The starting design is an antibody Fv set against a Rhodobacterales oxidoreductase that is probably involved in sulfite reduction.

Target sequence, which may be one domain of the protein: MTQIVSDFGFSPLDKVINYEFYDKASETTKAIDLPSDADLKLFVGDLNQLKIIRIDFPSFADGRGFTLAKLVRIRGFKGHLRAKGHIISDQYAMARRSGFDDVEISQDLADRQPEAEWLFRSNWKEYNFQKRVGFNKMLAINL

Starting heavy and light chains: VH: QVQLVQSGAEVKKPGASVKVSCKAFGYTPSAKPIHWVRQAPGQGLEWVGWIQPVDGKTNYAQKFQGRVTMTRDTSISTAYMELSRLRSDDTAVYYCARGIHQSNGLAIWGQGTMVTVSS VL: DIQMTQSPSSVSASVGDRVTIACRASESVFFYLNWYQQRPGKAPQLLIYAADNLESGVPSRFSGSGSGTDFTLTINSLQPEDFATYYCQQMVYGTATFGGGTKLEIK

Modelled complex:
């Protein structure tokens, strides 16, 4: 079961979105997939016709998606930007700073890196090492 | 099966403070924030802020900055909202609420706590 | 801040009628738009989350639609228990904003 990671933790998908590959998009397309090596020159049209752009992270070593997200935002995209695939909790802050609104991960990855680890990284606007060190004391709360 | 139970009604004079509690019962699969929403008599819903129980992080509506403090005590599964320097237009029912969905729709609400501020 | 404009502010209708309530955001909220019902003297109850998903236990006569900035709640074949106040709400960027409400009254 796919999980969406945001500043508020894990959630299952509220909606199944039909993404078109970016080079097959039409004037009516509202959701696109970008591979990490996408050339935005191949997308013709106004990015703001789109409601959501999803950028694929095909391996944990592939950081090109972060640069692509920044480029999409520099080109004026104001809609929802989602990272999908091989992103670990340590990278969540960088994803947010790059302009991503949330991260889509597999259940296998969610099982290996529990929600509390991602919430610790949700303080992407702050550079506070002490909050990271205190993280493990907050596990297993029922509230 | 998650339930939020709030403390009882309060009557306060202008200038005083009030602290409302919200105790959570049951299991939640994610660590969603506890929100506080108020409603003056005959008026609409007004968001006050939220507290993240995991780390105590808060976010307050600008109208309440400097007068509201939200805290939690994880040992008793309880969140608190304290509003200081009360005035008559703070008279309202104060609700705690929690979301469970990606959209943060507030699916679980406390019963409300009437706070009356009268001179 | 994102402003939420709800219309109409009140509506009179009869049992069996179809009612439509609109909500407009000042900027895109994607699908993060929720609808609540509040009966007099009661806490609000979530009806619809993420624009068009019915919350558990909500009758199928309620439906939601829209995305981005323009959203609609529709109630088909009104029942006596549906006379209440309805609110839309967004939470995209860590703050929540409610619409001003729509009071649905018996004609």
């Amino acid at each position: 079961m796919t999980q969406i990671v945001s500043d508020f933790g894990f959630s299952p998908l509220d909606k199944v979105i039909n993404y078109e590959f970016y080079d097959k998009a039409s004037e009516t397309t509202k959701a696109i997939d970008l591979p990490s090596d996408a050339d935005l020159k191949l997308f013709v049209g106004d990015l703001n016709q789109l409601k959501i752009i999803r950028i694929d992270f095909p391996s944990f070593a592939d950081g090109r998606g972060f640069t692509l997200a920044k480029l999409v935002r520099i080109r004026g995209f104001k809609g929802h930007l989602r990272a999908k695939g091989h992103i670990i909790s340590d990278q969540y802050a960088m994803a947010r700073r790059s302009g991503f609104d949330d991260v889509e991960i597999s259940q296998d990855l969610a099982d290996r890196q529990p929600e509390a680890e991602w919430l610790f990284r949700s303080n992407w606007k702050e550079y506070n090492f002490q909050k990271r060190v205190g993280f493990n004391k907050m596990l297993a709360i029922n509230l | 099966q998650v339930q939020l139970v709030q403390s009882g009604a309060e009557v306060k004079k202008p200038g005083a403070s009030v602290k409302v509690s919200c105790k959570a019962f049951g299991y939640t699969p994610s660590a969603k924030p506890i929100h506080w929403v108020r409603q003056a008599p005959g008026q609409g819903l007004e968001w006050v802020g939220w507290i993240q129980p995991v780390d105590g992080k808060t976010n307050y509506a600008q109208k309440f900055q400097g007068r509201v403090t939200m805290t939690r005590d994880t040992s008793i599964s309880t969140a608190y909202m304290e509003l200081s320097r009360l005035r008559s237009d703070d008279t309202a029912v104060y609700y705690c609420a929690r979301g469970i969905h990606q959209s943060n729709g507030l699916a679980i609400w406390g019963q409300g706590t009437m706070v009356t501020v009268s001179s | 801040d994102i402003q939420m404009t709800q219309s109409p502010s009140s509506v009179s209708a009869s049992v069996g009628d179809r009612v439509t309530i609109a909500c407009r955001a000042s900027e895109s909220v994607f699908f993060y738009l929720n609808w609540y019902q509040q009966r007099p003297g009661k806490a609000p109850q979530l009806l619809i989350y993420a624009a068009d998903n019915l919350e558990s236990g909500v009758p199928s006569r309620f439906s939601g639609s829209g995305s981005g900035t323009d959203f609609t709640l529709t109630i088909n074949s009104l029942q006596p228990e549906d006379f209440a106040t309805y609110y839309c709400q967004q939470m995209v960027y860590g703050t929540a904003t409610f619409g001003g409400g729509t009071k649905l009254e018996i004609k």

All structures and binding effects described here come from computational prediction, and none is a laboratory measurement. Numbering is sequential along each chain. Antibody residues are marked heavy or light, and all others belong to the target.

Heavy P33, heavy W50, heavy N104 and light M91 gather around target F8. Heavy Q102 hydrogen-bonds to D14, and light D52 forms a salt bridge with K15. Light F30 and light Y32 lie against H80, while heavy V54 rests on L119. Each candidate is made from, and compared with, the best design so far, called the template.

What happens when heavy R98→W is paired with light D52→W?

Result: The candidate ranks far worse, and the template stays. Heavy R98 hydrogen-bonds to the backbone of L143, and light D52 pairs with the positive charge of K15. Bulky, neutral tryptophans plausibly suit neither role, but the mutant has no reliable pose to show which matters more.

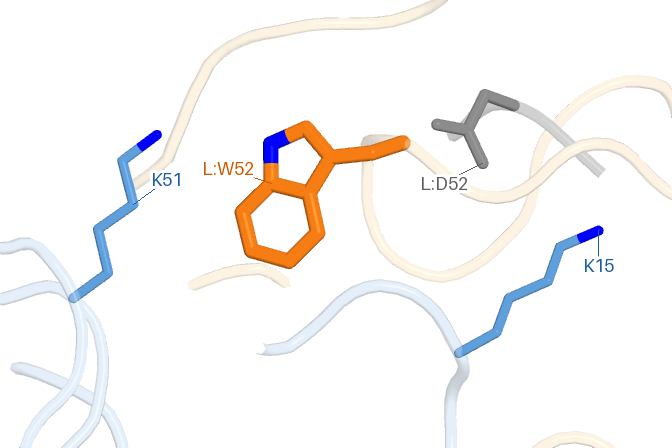
Light D52→W near target K15 and K51, with the old side chain gray, the new one orange and target residues blue. The close-ups each come from a single predicted structure, whose polar contacts are dashed; some don't hold up in repeat predictions, and the text doesn't count them.

How does heavy Q102→S fare together with light Y32→K?

Result: It ranks far worse and is dropped. In the template, heavy Q102 touches I4 and S11 and bonds to D14, while light Y32 leans on H80. Serine has less reach and lysine has no flat ring, so both patches may suffer, though the mutant cannot be placed with confidence.

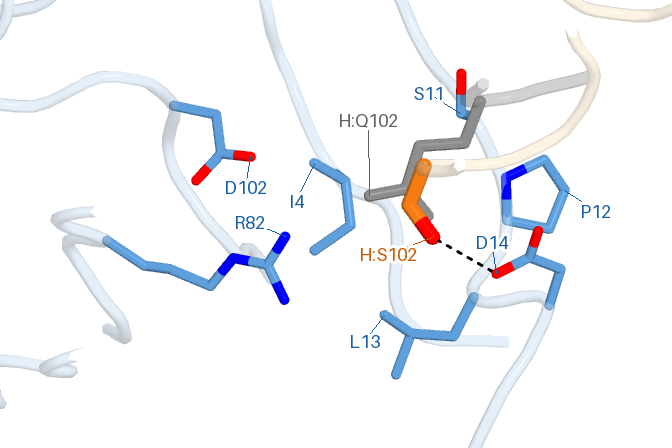
Heavy Q102→S among target residues including I4, S11 and D14.

What follows from heavy D55→N with light F31→Y?

Result: The pair is expected to enhance affinity, and both mutations enter the template. Heavy D55 only grazes N123 and M138, whereas asparagine hydrogen-bonds to the L119 backbone and lies against F120. Its amide can donate a hydrogen bond, which charged aspartate cannot. Light Y31 keeps the ring contact with K15, and heavy S30 gains a bond to the F10 backbone. Neither mutation is tested alone, so the credit cannot be divided.

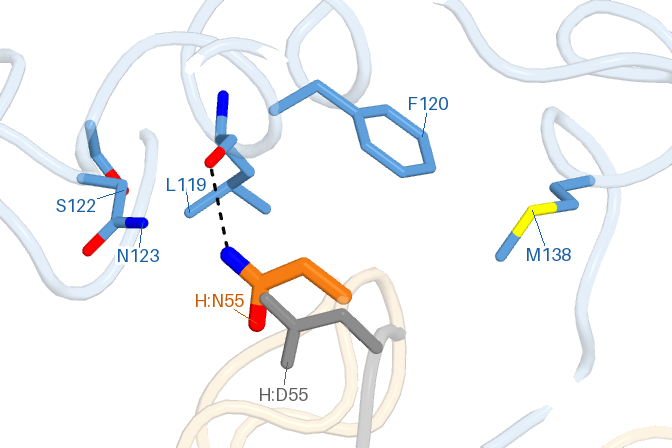
Heavy D55→N with target L119, F120, S122, N123 and M138.

Where do heavy Q52→F and light Y31→E leave the design?

Result: It ranks far worse, so neither is kept. The template sets heavy Q52 against L119 and light Y31 against K15. A rigid phenyl ring may fit poorly, and glutamate gives up an aromatic surface even though its charge complements lysine. With no dependable pose, both explanations are conjecture.

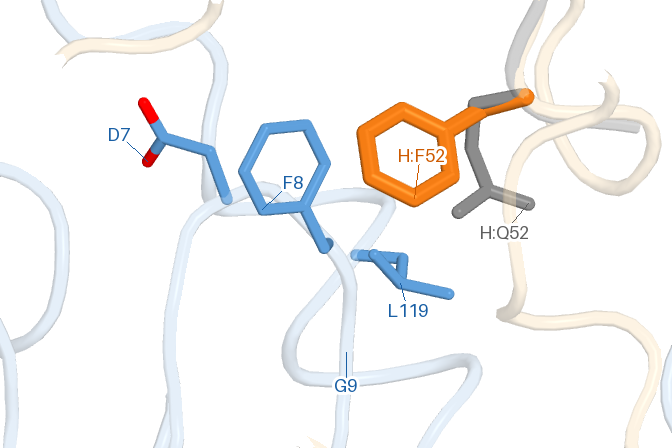
Heavy Q52→F, laid onto the template's pose, with target D7, F8, G9 and L119.

What is the effect of light F30→Q plus light M91→L?

Result: These mutations are expected to reduce affinity greatly and are discarded. Light F30 covers K51, I52 and H80, and light M91 touches F8. Polar glutamine may cover the first patch poorly, and branched leucine may adapt to F8 less well than flexible methionine. The mutant's own contacts are uncertain.

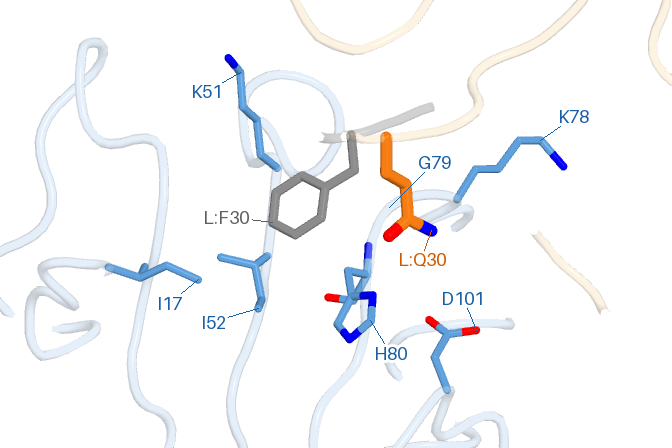
Light F30→Q beside target residues including I17, K51, I52 and H80.

How does a candidate with heavy A31→R and heavy W50→M compare?

Result: It ranks far worse, leaving the template unchanged. Heavy A31 bonds to E115 through its backbone, and heavy W50 presses against F8. Arginine might attract E115 but needs much more room, while methionine removes a broad aromatic face. No convincing pose emerges to distinguish these possible costs.

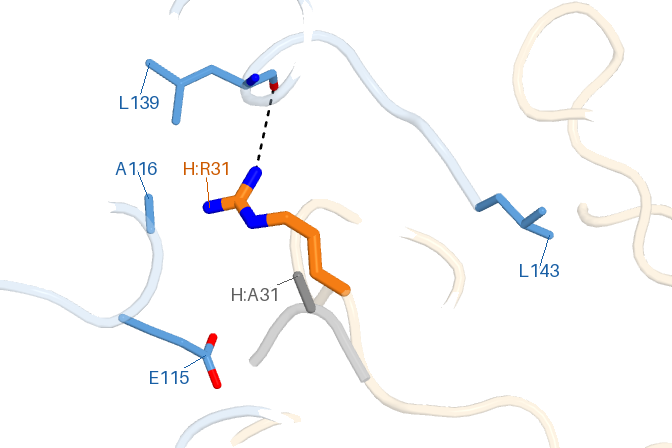
Heavy A31→R with target E115, A116, L139 and L143.

What does heavy H101→P do alone?

Result: The candidate ranks better and becomes the template. Histidine scarcely reaches S11 and D14, and proline only brushes F10 and P12, so direct contact does not explain the gain. The pose shifts: heavy A31 settles against E115 and A116, and heavy K32 bonds to the F10 backbone, while hydrogen bonds from heavy S30 and heavy A31 disappear. Proline restricts the backbone and may hold the loop in a more favorable shape.

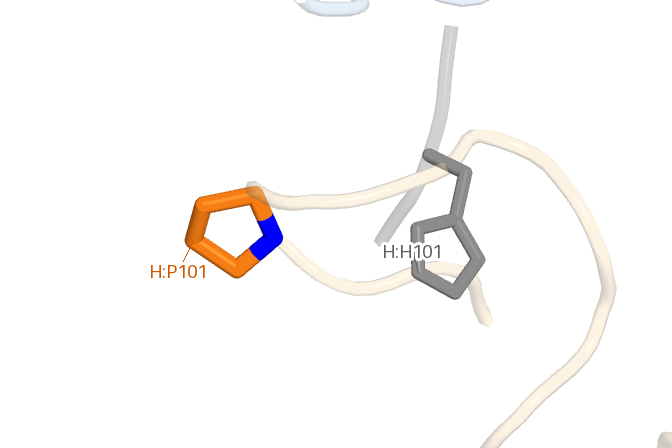
Heavy H101→P, with the earlier antibody laid onto the new pose.

How does the design respond to heavy Q52→K?

Result: This mutation is expected to enhance affinity and is carried forward. Glutamine simply rests on L119. Lysine keeps that contact and adds hydrogen bonds to the L119 backbone, S122 and N123. Its flexible carbon chain and terminal amine appear well matched to a hydrophobic spot edged by polar groups. Nearby, heavy P33 meets L119 and heavy V54 meets F120, although heavy A31 leaves E115.

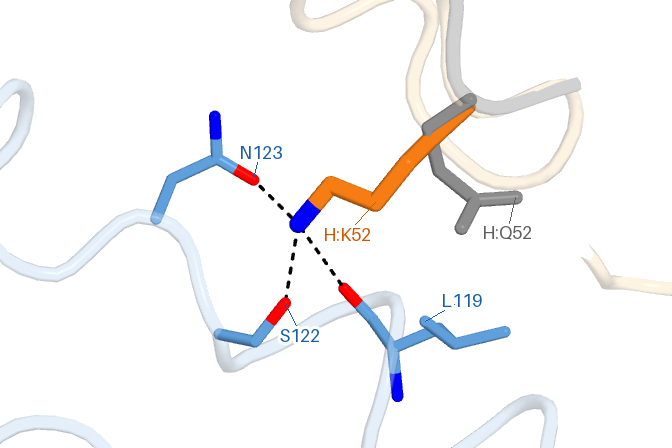
Heavy Q52→K with target L119, S122 and N123.

What comes of combining heavy Q102→G with light Y32→K?

Result: The combination ranks worse and is set aside. Heavy Q102 now makes little contact, as does its replacement. Light Y32 touches H80 and hydrogen-bonds to R82 and D102. Lysine retains H80 and forms salt bridges with D14 and D102, but sits near the positive R82. Despite new hydrogen bonds elsewhere, light Y31 loses its bond to R82 and heavy N104 leaves F8. Charge repulsion or a loop loosened by glycine could outweigh the gains.

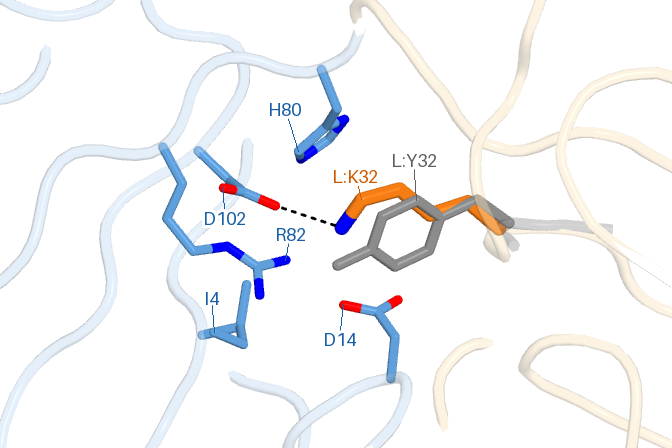
Light Y32→K with target I4, D14, H80, R82 and D102.

How do heavy K57→D and light Y93→N perform together?

Result: The candidate ranks better, and both mutations join the template. Light N93 exchanges tyrosine's contact with D101 for a hydrogen bond to R96, and the light G94 backbone gains one to D7. Heavy K57 touches N123 and forms a salt bridge with E126, whereas aspartate puts a like charge near E126. The new light-chain bonds may compensate, but this pair cannot reveal what each mutation contributes.

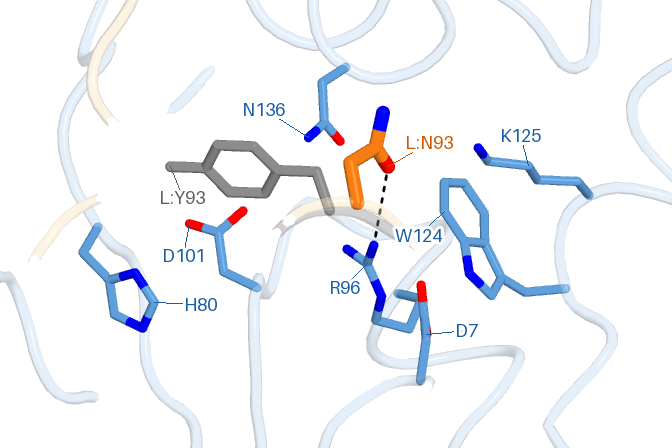
Light Y93→N among target residues including D7, R96 and D101.

What happens with heavy D57→N and heavy N104→Y?

Result: They are expected to reduce affinity sharply, so the template stands. Heavy N57 removes the like charge near E126 and touches N123, which looks harmless. Heavy N104 lies against F8, but tyrosine only skims S6, F8 and S11, and light N53 loses its bond to D14. The larger ring may fit badly, though either mutation could be responsible.

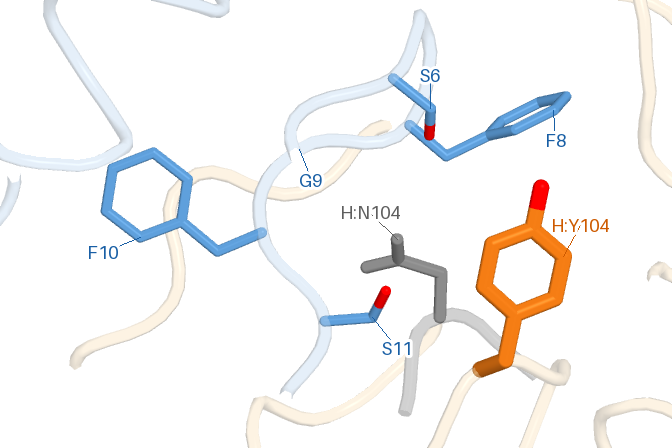
Heavy N104→Y with target S6, F8, G9, F10 and S11.

What does light G94→W change?

Result: The candidate ranks worse, and glycine stays. Tryptophan preserves the backbone bond to D7 and adds packing against D7, N123 and K125. Heavy N104 gains a bond to S6, but heavy K52 no longer packs against L119. The added bulk may disturb its surroundings or strain a turn suited to glycine.

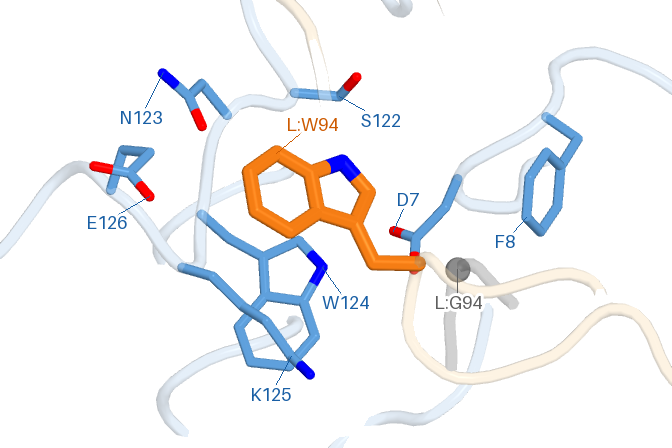
Light G94→W near target residues including D7, N123 and K125.

Where does heavy K52→L with heavy N104→Y rank?

Result: It ranks worse and is not adopted. Leucine still touches L119 but cannot make lysine's hydrogen bonds to the L119 backbone and S122. Heavy Y104 again replaces firm contact with F8 by a glancing one. Either loss could account for the decline.

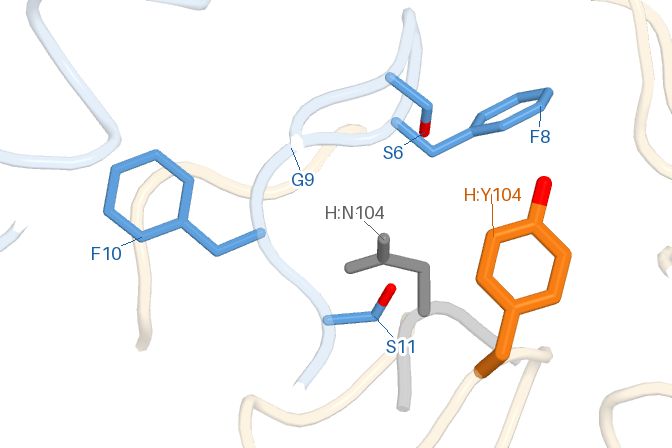
Heavy N104→Y in this candidate, beside target S6 and F8 through S11.

Does light V92→T alter the ranking?

Result: It ranks about the same, and the template keeps valine. Both side chains hardly reach F8, so trading a methyl group for a hydroxyl probably has little to act on.

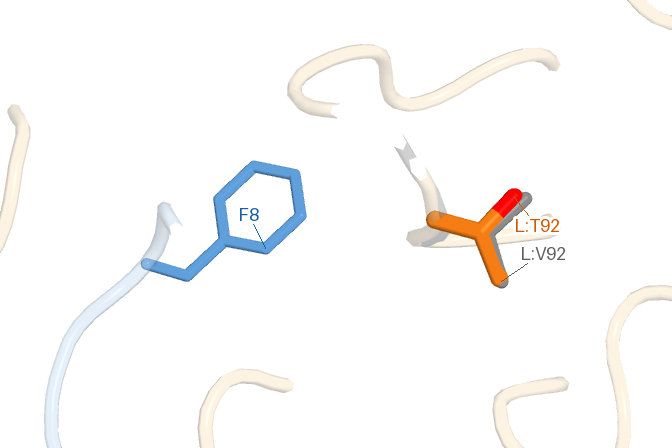
Light V92→T with target F8.

What is the outcome of heavy K32→R plus heavy N55→S?

Result: The pair is expected to reduce affinity and is left out. Arginine reproduces lysine's bond to the F10 backbone and its salt bridge with E115. Serine still touches F120 but lacks the bond that asparagine now makes to that residue's backbone, perhaps because it is shorter. New contacts form elsewhere, yet heavy K52 loses its bond to L119, heavy V54 leaves L119 and heavy N104 leaves F8. The contacts cast more suspicion on serine without isolating it.

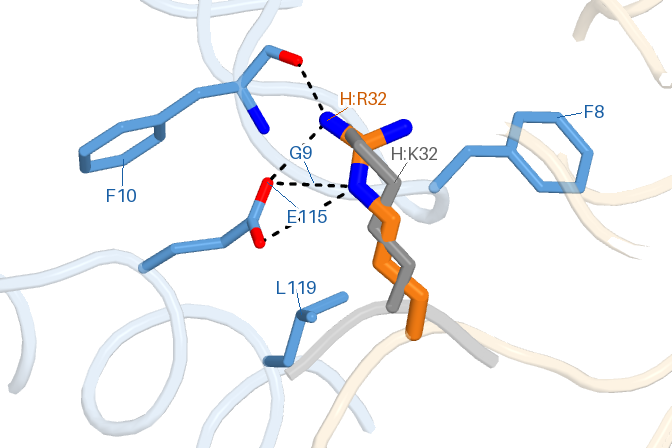
Heavy K32→R with target F8, G9, F10, E115 and L119.

How does light V92→S compare with the template?

Result: Predicted affinity is essentially unchanged, and valine remains. Serine, like valine, sits at the fringe of F8, which suggests that this position tolerates small side chains whether polar or not.

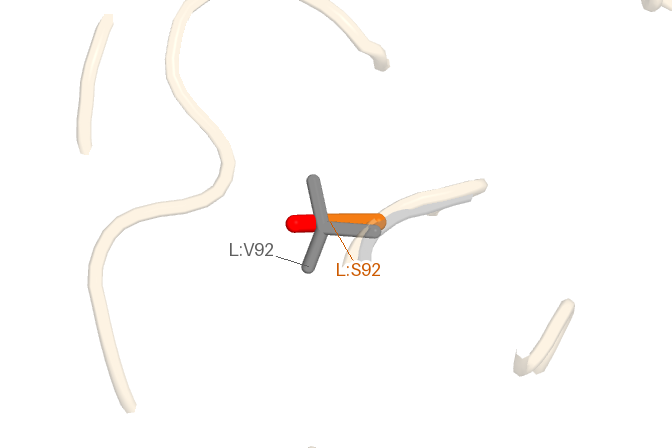
The old and new side chains of light V92→S.

What does heavy D57→T do by itself?

Result: The candidate ranks far worse, so aspartate stays. Threonine removes the like charge near E126 but finds no lasting target contact, and the pose shifts. Aspartate is clearly preferred to threonine here, for reasons the contacts do not reveal.

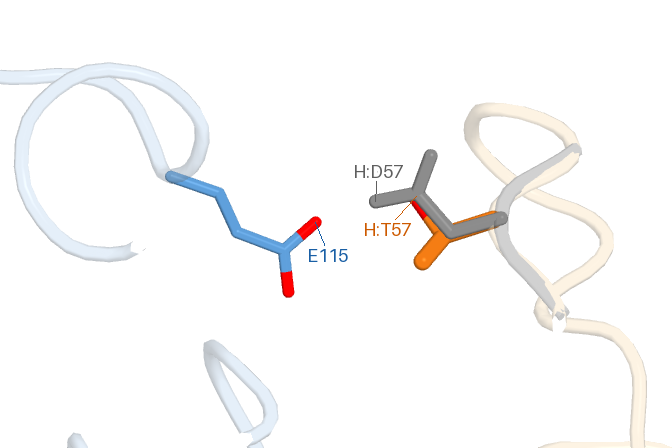
Heavy D57→T with target E115, the earlier antibody laid onto the new pose.

The best design overall carries heavy Q52→K, heavy D55→N, heavy K57→D, heavy H101→P, light F31→Y and light Y93→N. It ranks far better than the start, and its interface is predicted with confidence.

Its sequence: VH: QVQLVQSGAEVKKPGASVKVSCKAFGYTPSAKPIHWVRQAPGQGLEWVGWIKPVNGDTNYAQKFQGRVTMTRDTSISTAYMELSRLRSDDTAVYYCARGIPQSNGLAIWGQGTMVTVSS VL: DIQMTQSPSSVSASVGDRVTIACRASESVFYYLNWYQQRPGKAPQLLIYAADNLESGVPSRFSGSGSGTDFTLTINSLQPEDFATYYCQQMVNGTATFGGGTKLEIK

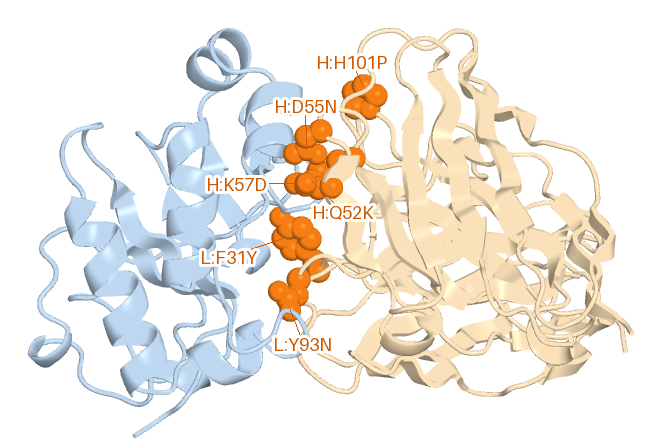
The whole final complex, with the target pale blue, the antibody pale orange and side chains that differ from the start as orange spheres.

The predictions favor a binder that surrounds target F8 with heavy P33, heavy H35, heavy W50, heavy N104 and light M91, and covers A116, L119 and F120 with a small hydrophobic residue such as heavy V54. Around that patch they favor hydrogen-bond donors with enough reach: heavy K52 for L119 and S122, heavy N55 for F120, and a positive heavy K32 for F10 and E115. Heavy K52 and the probably loop-shaping heavy P101 have the clearest support, since each improves the ranking alone.

On the light chain, the favored arrangement has aromatic rings at positions 30 to 32 against I52, H80 and K15, an acid at 52 for K15, and asparagines at 53 and 93 for D14 and R96, respectively. Light position 92 accepts valine, threonine or serine.

The predictions argue against tryptophan at light 94 and threonine at heavy 57. Tyrosine at heavy 104, lysine at light 32 and the removal of other interface rings also look unfavorable, although that evidence comes only from paired mutations. On this target, an extra contact or salt bridge does not by itself ensure better predicted affinity.